A binder at this site has to grip a surface of loops and short helical stretches, where acidic and basic side chains lie among aliphatic and aromatic ones. It must cover the nonpolar groups while finding partners for nearby charges and exposed backbone. The target is bacterial D,D-heptose 1,7-bisphosphate phosphatase. Every structure and effect described here is predicted, and none rests on a binding measurement.

Target sequence: MTTTSNKAVFFDRDGTLNVDIDYLHRPEDFIWIEGAKEAIKYVNDKGYLAILVTNQSGVARGYYPEDDVINVYNWMNEELSKIGAHLDALFYCPHHPTGKVLQYAKECTCRKPAAGMVDEACAKFHIDRSKSFLIGDGDRDMECARRAGITGIHYQTGNLLECIKDFC

Starting minibinder, 69 residues: ERYVAEDDGDRYEAVPVRATRRDGRTLYWFRAEVRRGDGPAREKLAPYYRDGDRLYFALDPPRVLRRIQ

Computed backbone of the complex, before any changes:
């Protein structure tokens, strides 16, 4: 008995949920994209898991520790809770093949466009790929979606809620 | 005013947008178009501190803006 019972929206962070700030790692620099919090609440209300999948090569470059990635995620959930919304999980890739921090300076299967973060989430949460989406602003997000066998939503500009309503 | 920088194969073309305060220093924010090779430009905000006549990226290693207008 297979119970592929969950559907998910995978969100890219930088340039999709927040204004793309070069190596953003402090909550004080985080600026929500218009409609981003509302889009997350919308997918919550529609019964989707809301899962963050983000490349964080600043860790490999030595700009900030992994704890900063987690702290920004926790801060995002604090902000979302004020409108009754939440993210269900965080998956991030701290690697880069030319990073200066040795433990993160490697090739990996999680760094988008590779599908490793999405694949891990699907296994962990029993996600039905055919009912799920990945929304992101970059070509690597669309390629990640293609490799993962899920529908990609290419967000470029405007209100994120209005964008996601066309699909979910 | 327009500025340029190069860092790790990326070219930045940037214009100032605002300043904020951080830890007793002024943090200068730029809207940058970032391009790697012949690839498409991506837009980012990037913060810089002033040290004399220089603007350097607020993270290490520093990227230095050079005015071209």
């Amino acid at each position: 008995m297979t119970t592929t019972s969950n559907k998910a929206v995978f969100f890219d962070r930088d340039g999709t949920l927040n204004v793309d700030i070069d190596y953003l790692h402090r909550p004080e620099d985080f600026i929500w994209i218009e409609g981003a919090k509302e889009a997350i609440k919308y997918v919550n209300d529609k019964g989707y898991l809301a899962i963050l999948v983000t490349n964080q090569s600043g860790v490999a470059r030595g700009y900030y520790p992994e704890d900063d990635v987690i702290n920004v995620y926790n801060w995002m959930n604090e902000e979302l809770s004020k409108i009754g919304a939440h993210l269900d999980a965080l998956f991030y890739c701290p690697h880069h093949p030319t990073g200066k921090v040795l433990q993160y300076a490697k090739e990996c299967t999680c760094r988008k466009p590779a599908a490793g973060m999405v694949d891990e989430a699907c296994a962990k949460f029993h996600i039905d790929r055919s009912k799920s989406f990945l929304i992101g602003d970059g070509d690597r997000d669309m390629e990640c979606a293609r490799r993962a066998g899920i529908t990609g939503i290419h967000y470029q500009t405007g209100n994120l809620l209005e964008c996601i309503k066309d699909f979910c | 005013e327009r500025y340029v920088a190069e860092d790790d194969g990326d070219r930045y073309e940037a214009v100032p947008v605002r300043a904020t305060r951080r830890d007793g220093r002024t943090l200068y924010w730029f809207r940058a178009e970032v391009r790697r090779g012949d690839g498409p430009a991506r837009e980012k905000l990037a913060p810089y501190y002033r040290d004399g006549d220089r603007l350097y990226f607020a993270l290490d290693p520093p990227r230095v803006l050079r005015r071209i207008q």

In the starting model, binder strand 4 runs along the target loop from V19 to D22. Strand 5 and the following loop reach target Y23, H25 and Y63, while strand 2 faces target R26, E28 and D29. All replacements are in the binder, and each variant is made from the best design so far and compared with it.

## Variant 1: K44L, L45H

With K44L and L45H, computed binding goes down. In the start, these strand 4 neighbours hold the target loop: K44 forms a salt bridge with target D22, while L45 rests on target V19 and I21 and makes backbone hydrogen bonds with target D20 and D22. The variant has no reliable pose. Losing the charge and making the nonpolar contact more polar could both contribute.

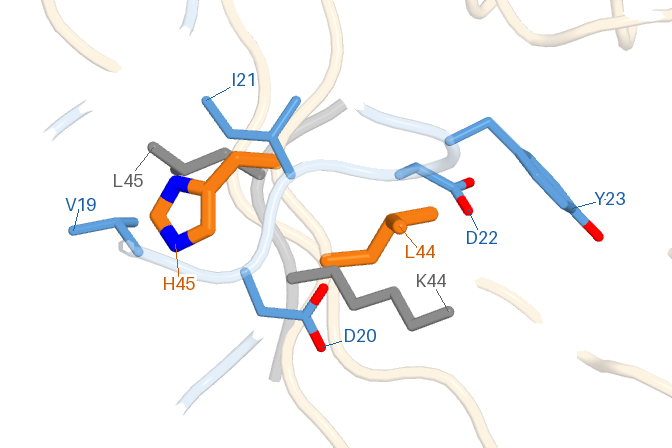
K44L and L45H overlaid on the earlier pose, with old side chains gray, new ones orange and target residues V19 to Y23 blue. In every panel, a dashed line is a polar contact in that particular model; the description keeps to bonds found in a majority of the models.

## Variant 2: L45K, D60E

L45K with D60E scores far below the start. Lysine brings a charge to the position facing target V19 and I21, and glutamate lengthens the loop residue that pairs with target K100. The model cannot place this binder with confidence, so a mismatch between lysine and the nonpolar patch is only an inference.

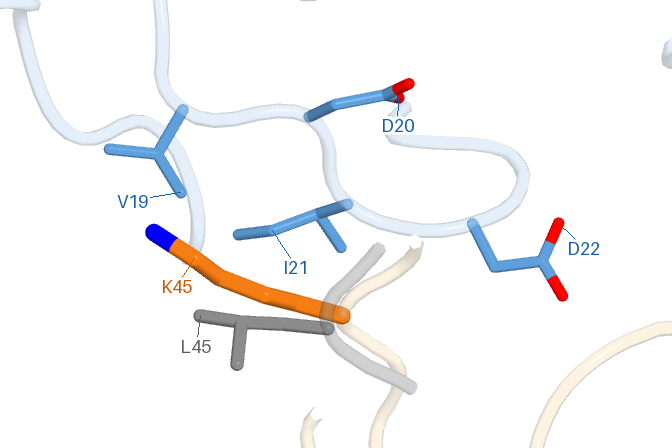
L45K superimposed on the earlier pose, beside target V19, D20, I21 and D22.

## Variant 3: F57H, P62D

The pair F57H and P62D comes out far ahead in the prediction, and both are carried forward. On strand 5, F57 lies against target D22 and Y23, whereas H57 hydrogen-bonds to that aspartate. Loop position 62 has no lasting target contact before or after. Elsewhere, binder D60 gains a hydrogen bond to target Y63, and binder Y12 loses its bond to target D22. Removing proline may let the loop settle differently, but this variant does not separate the two replacements.

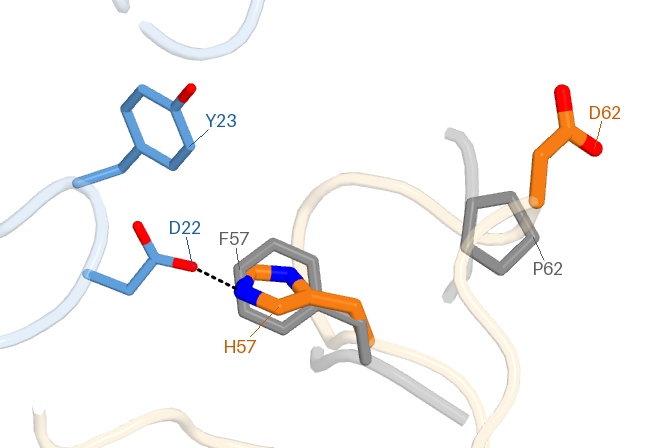
F57H and P62D, shown with target D22 and Y23.

## Variant 4: K44V, L59P

Computed binding falls sharply with K44V and L59P. Valine cannot reproduce the lysine's salt bridge to target D22. Binder L59 sits in a loop against target Y23, H25 and Y63, and proline would offer those rings less surface while constraining the backbone. No dependable pose emerges to show which loss matters more.

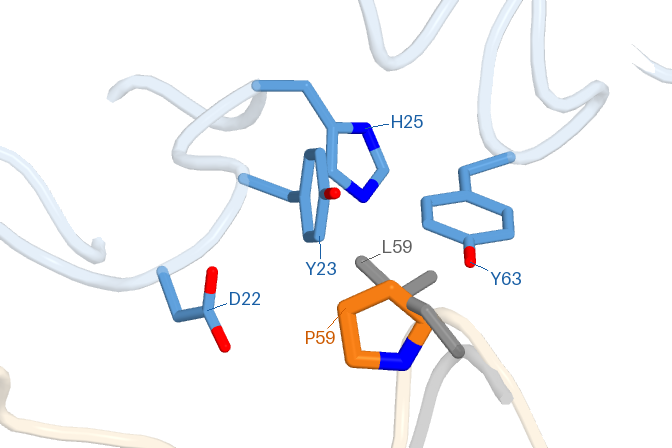
L59P near target D22, Y23, H25 and Y63.

## Variant 5: L45K, D60E

Applied to the design carrying H57 and D62, L45K and D60E score far below it. Binder D60 now lies against target Y63 and hydrogen-bonds to it, a fit that a longer side chain could disturb. Lysine is again a doubtful match for target V19 and I21, and the binder's placement is again uncertain.

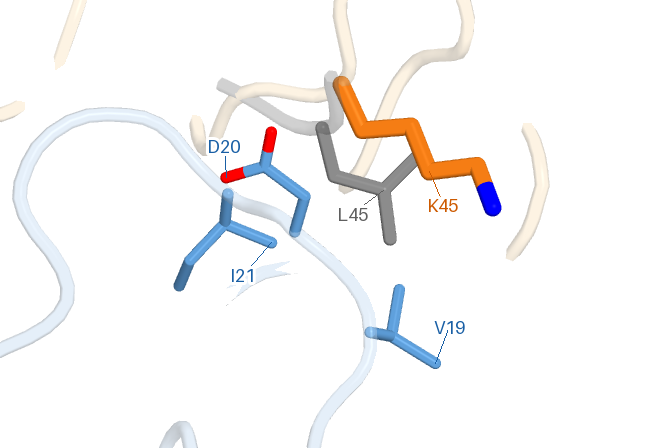
L45K beside target V19, D20 and I21.

## Variant 6: D8E, L45E

The variant with D8E and L45E comes out behind in the prediction. Binder loop position 8 keeps its salt bridge to target R61. E45 keeps the backbone hydrogen bonds to target D20 and D22 but gives up the leucine's packing against target V19 and I21. That suggests backbone pairing does only part of the work here, with nonpolar contact adding to it.

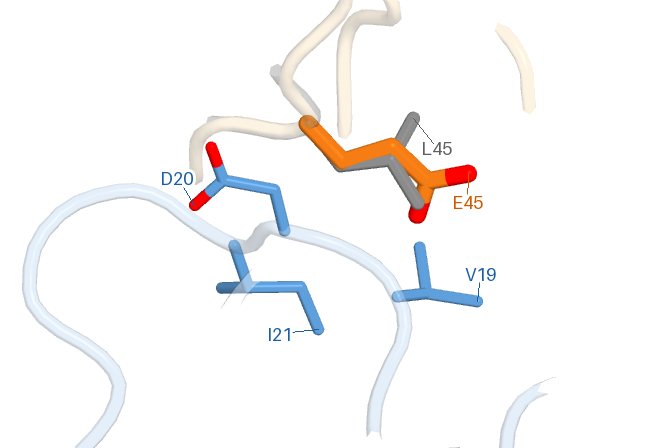
L45E with target V19, D20 and I21.

## Variant 7: L45Y, L59P

L45Y and L59P together send computed binding far down. Y45 preserves both the backbone bonds and the contact with target V19 and I21. P59 touches only target Y63, leaving target Y23 and H25, which the leucine also reaches. The visible loss is at position 59, although a cost from the bulkier tyrosine cannot be excluded.

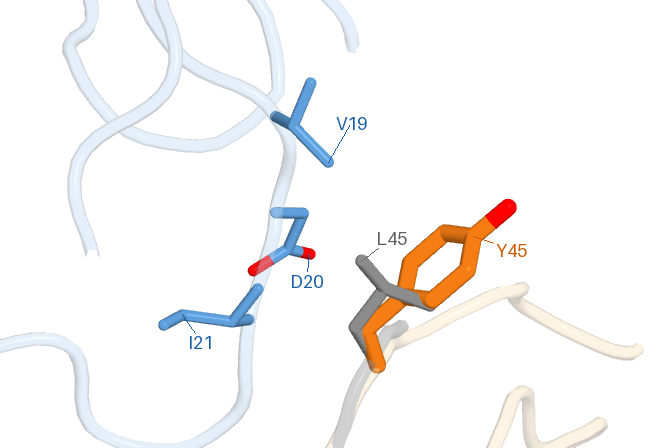
L45Y next to target V19, D20 and I21.

## Variant 8: E43L, H57F

With E43L and H57F, computed binding goes up, and this becomes the best design so far. Restoring phenylalanine trades the histidine's hydrogen bond for packing against target D22 and Y23. Binder Y12 regains its bond to target D22, and binder D7 gains a salt bridge to target R61. Position 43, on strand 4, only grazes target D20 either way. Since H57 can go while D62 stays, P62D looks the likelier source of the gain in variant 3, though E43L complicates that reading.

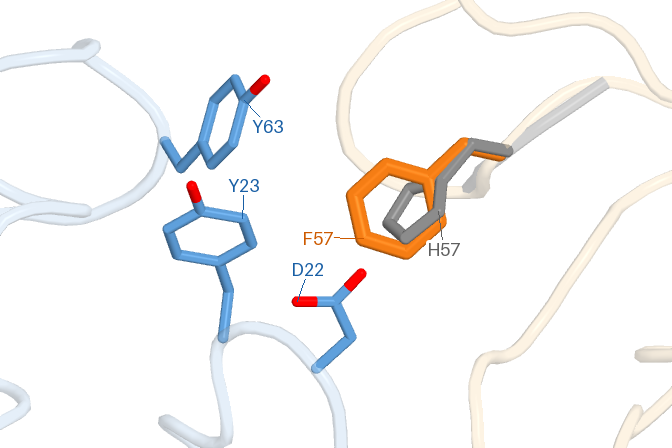
H57F among target D22, Y23 and Y63.

## Variant 9: R18E, R22Y

R18E with R22Y comes out far behind in the prediction. Both sit on strand 2, where R18 just brushes target I31 and R22 forms salt bridges with target E28 and D29, despite the nearby positive charge of target R26. The variant adopts another pose: E18 hydrogen-bonds to target H25 and lies against target R26, while Y22 meets target G62, Y64 and P65. These contacts apparently do not make up for the original arrangement.

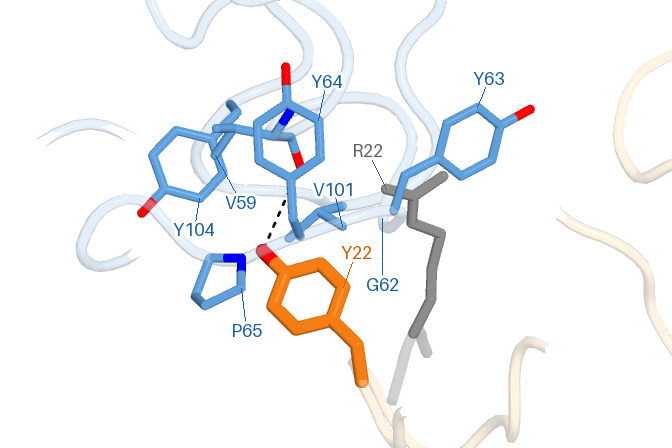
R22Y near target G62, Y63, Y64 and P65, with the old binder overlaid on the new pose.

## Variant 10: R22W, L59I

The combination of R22W and L59I scores below the best design so far. The pose changes here too, with W22 against target G62 and P65 and the arginine's salt bridges gone. I59 contacts target Y23 and Y63, where L59 contacts target H25 and Y63. Both aromatic replacements at position 22 accompany a shift, so the arginine may help set the binder's orientation.

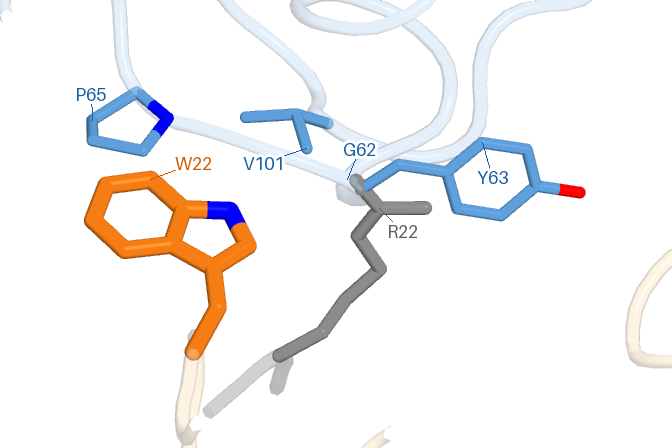
R22W beside target G62, Y63, P65 and V101, with the old binder superimposed on the new pose.

## Variant 11: R18M, L43D

Computed binding drops steeply with R18M and L43D. M18 loses the arginine's marginal contact with target I31, and D43, like the leucine, scarcely reaches target D20. Further off, the salt bridge from binder D7 to target R61 and the hydrogen bond from binder Y12 to target D22 disappear. Contacts at the replaced positions do not explain so large a drop.

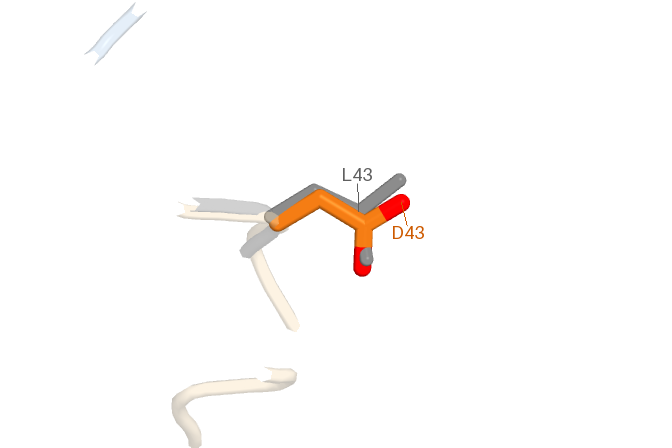
L43D, with no target residue near enough to be drawn.

## Variant 12: R22N, L59M

R22N and L59M leave the design far behind in the prediction. Asparagine is short and neutral, so it cannot replace the salt bridges to target E28 and D29. Methionine is nonpolar but more flexible than the leucine resting on target H25 and Y63. Without a trustworthy pose, both explanations remain tentative.

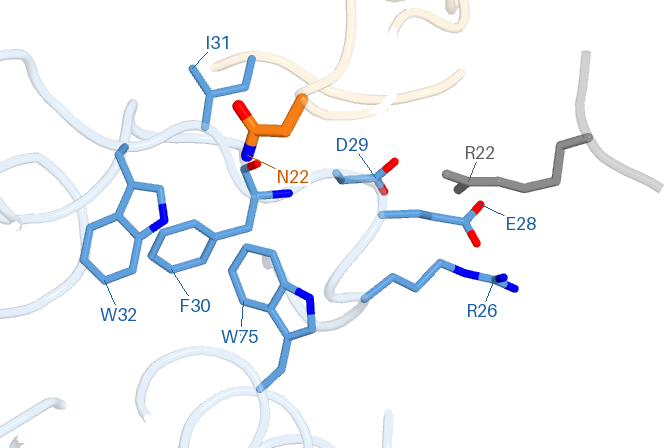
R22N overlaid on the earlier pose, near target R26, E28, D29 and their neighbours.

## Variant 13: F57Y, L59P

Carrying F57Y and L59P, the binder scores far below the best design so far. Tyrosine adds a hydroxyl to the ring that meets target D22 and Y23, and proline replaces the leucine facing target H25 and Y63. The model settles on no clear placement. L59P recurs in large losses with different partners, which casts suspicion on proline without isolating it.

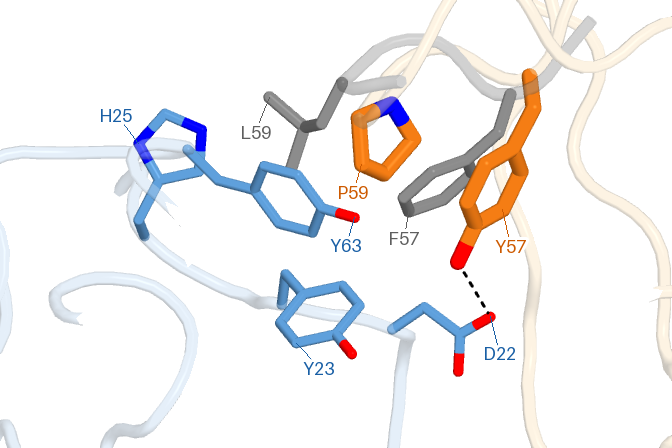
F57Y and L59P with target D22, Y23, H25 and Y63.

## Variant 14: L43E, D60N

L43E with D60N scores above the best design so far, and both are kept. E43 restores the starting residue and remains at the fringe of target D20. N60 retains the aspartate's hydrogen bond and packing with target Y63, while binder D7 loses its salt bridge to target R61. A neutral amide may be cheaper to shield from water than a carboxylate, but the contacts themselves do not account for the gain.

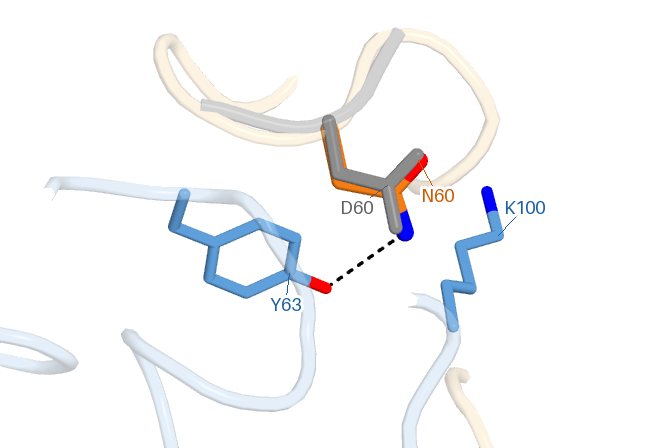
D60N with target Y63 and K100.

## Variant 15: K44L, A46G

After K44L and A46G, computed binding goes down by a wide margin. Leucine removes the charge that pairs with target D22. Binder A46 hardly contacts that aspartate, but glycine could loosen strand 4 next to its backbone bonds with the target. As in the other variants lacking K44, no reliable pose is found.

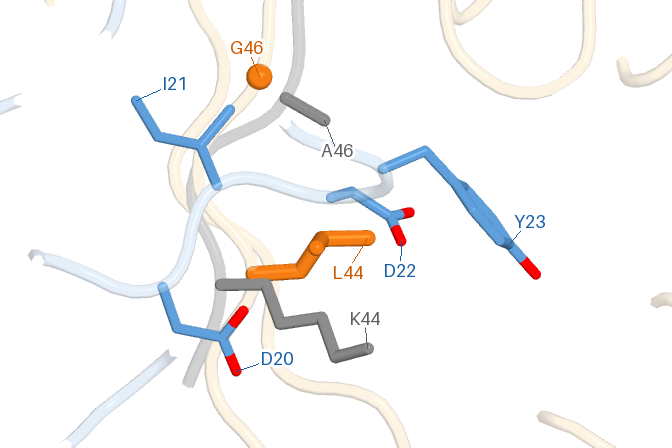
K44L and A46G placed on the earlier pose, beside target D20, I21, D22 and Y23.

## Variant 16: D8P, Y12R

The prediction puts D8P with Y12R far behind. Proline removes the loop carboxylate that pairs with target R61, and arginine replaces the strand 2 tyrosine that hydrogen-bonds to target D22. Arginine could in principle pair with that aspartate, but the pose is too uncertain to tell, and neither replacement can be singled out.

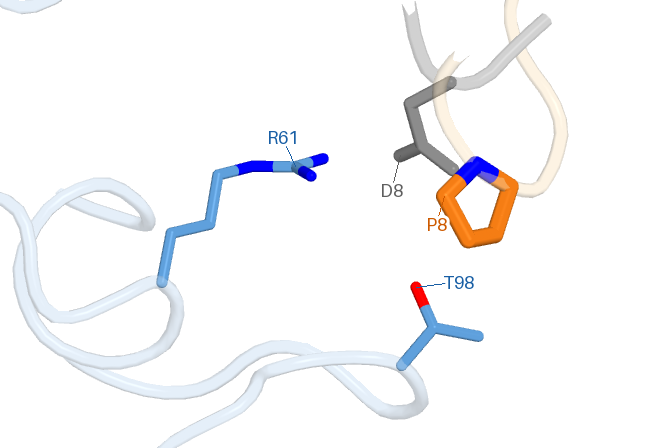
D8P near target R61 and T98.

## Variant 17: A46M, L59Y

A46M and L59Y lower computed binding greatly. M46 stays at the edge of target D22, as alanine does. Y59 keeps the leucine's contacts with target H25 and Y63 and adds a hydrogen bond to target D29, while binder Y12 loses its bond to target D22. The larger side chains may strain the fit, though this exchange of bonds hardly explains the size of the loss.

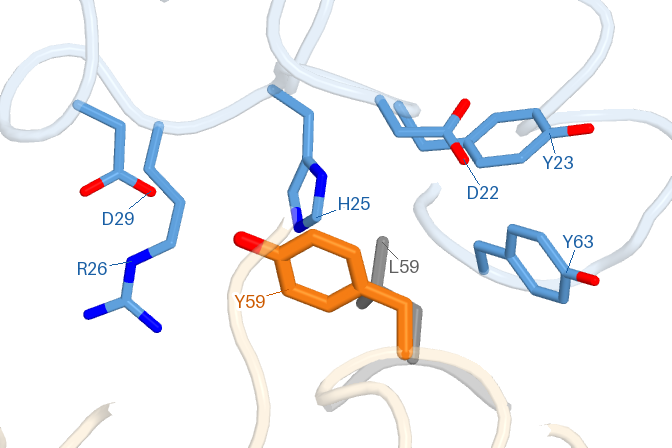
L59Y among target residues including Y23, H25, D29 and Y63.

## Variant 18: R22K, E43K

With R22K and E43K, the variant scores far below the best design so far. K22 stays against the positively charged target R26 but loses the salt bridges to target E28 and D29. K43, like the glutamate, only skims target D20. Lysine plausibly keeps the repulsion without the attraction that arginine's longer, forked side chain provides, although the charge reversal at position 43 may also count.

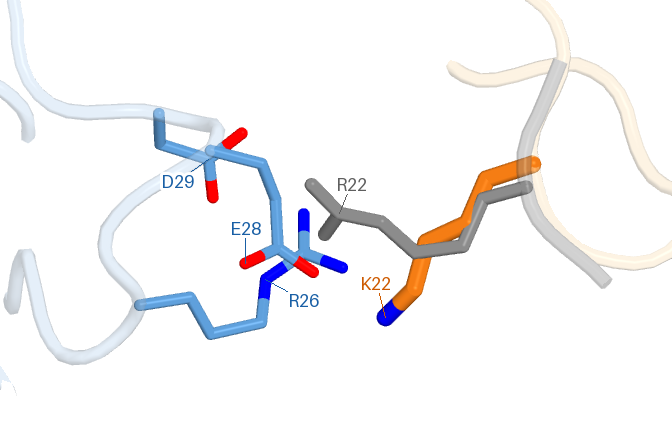
R22K with target R26, E28 and D29.

## Variant 19: T20V, A46V

T20V with A46V comes out far behind in the prediction. Position 20, on strand 2, has no stable target contact in either form, while V46 presses on target D22, which alanine only approaches. Binder D8 and Y12 gain packing with target R61 and D22, respectively. Target R26 gains a salt bridge with binder D23 and loses its packing with binder R22. The contacts leave the decline unexplained, and show that a busier interface need not score higher.

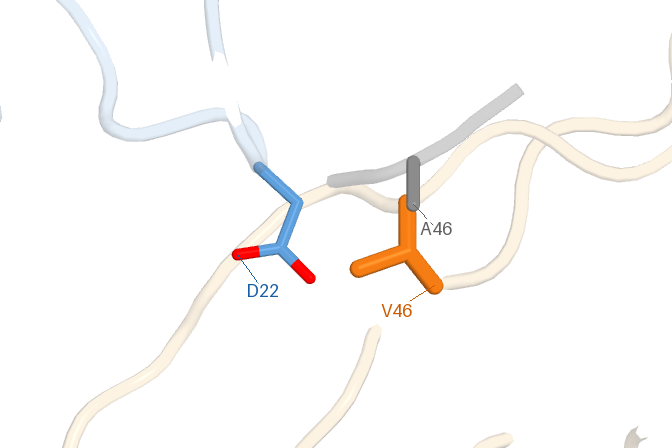
A46V beside target D22.

## The resulting design

The overall best is variant 14: ERYVAEDDGDRYEAVPVRATRRDGRTLYWFRAEVRRGDGPAREKLAPYYRDGDRLYFALNPDRVLRRIQ

It scores far above the start in predicted binding, and its interface is modelled with confidence. Positions 43 and 57 have returned to their starting residues, so the only net replacements are D60N and P62D, both in the loop after strand 5. Neither is tested alone.

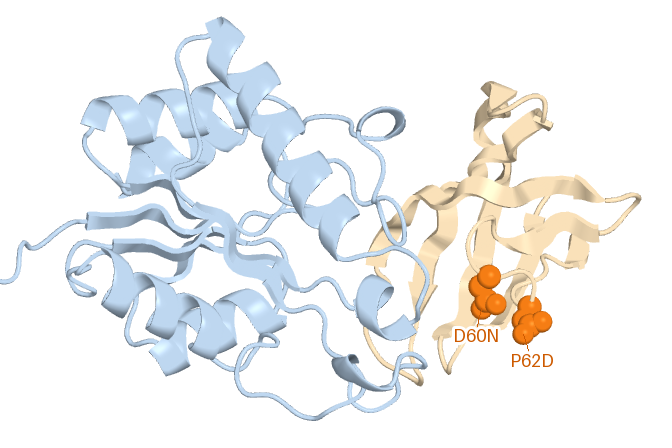
The whole final complex, with the target pale blue, the binder pale orange and the side chains changed by D60N and P62D as orange spheres.

## What the predictions favor

The predictions favor a binder strand that pairs with the backbone of target D20 and D22, with leucine at position 45 covering target V19 and I21. Target D22 is surrounded by binder side chains: positive charges at K44 and R63, a hydrogen-bond donor at Y12 and an aromatic ring at F57, where histidine also appears tolerated. Binder W29, which like R63 is never varied, lies against target I21 and D29.

Around this centre, the preferred designs have arginine at position 22 to reach target E28 and D29, and an acidic residue at position 8 for target R61. In the loop, they combine leucine at 59 against target H25 and Y63, a short hydrogen-bonding side chain such as asparagine at 60, and aspartate instead of proline at 62, whose role is probably indirect.

Because the replacements come in pairs, the things to avoid are inferred from patterns. The predictions disfavor a charged side chain at binder position 45, a nonpolar one in place of K44, proline at 59, and giving up arginine at 22, even for lysine.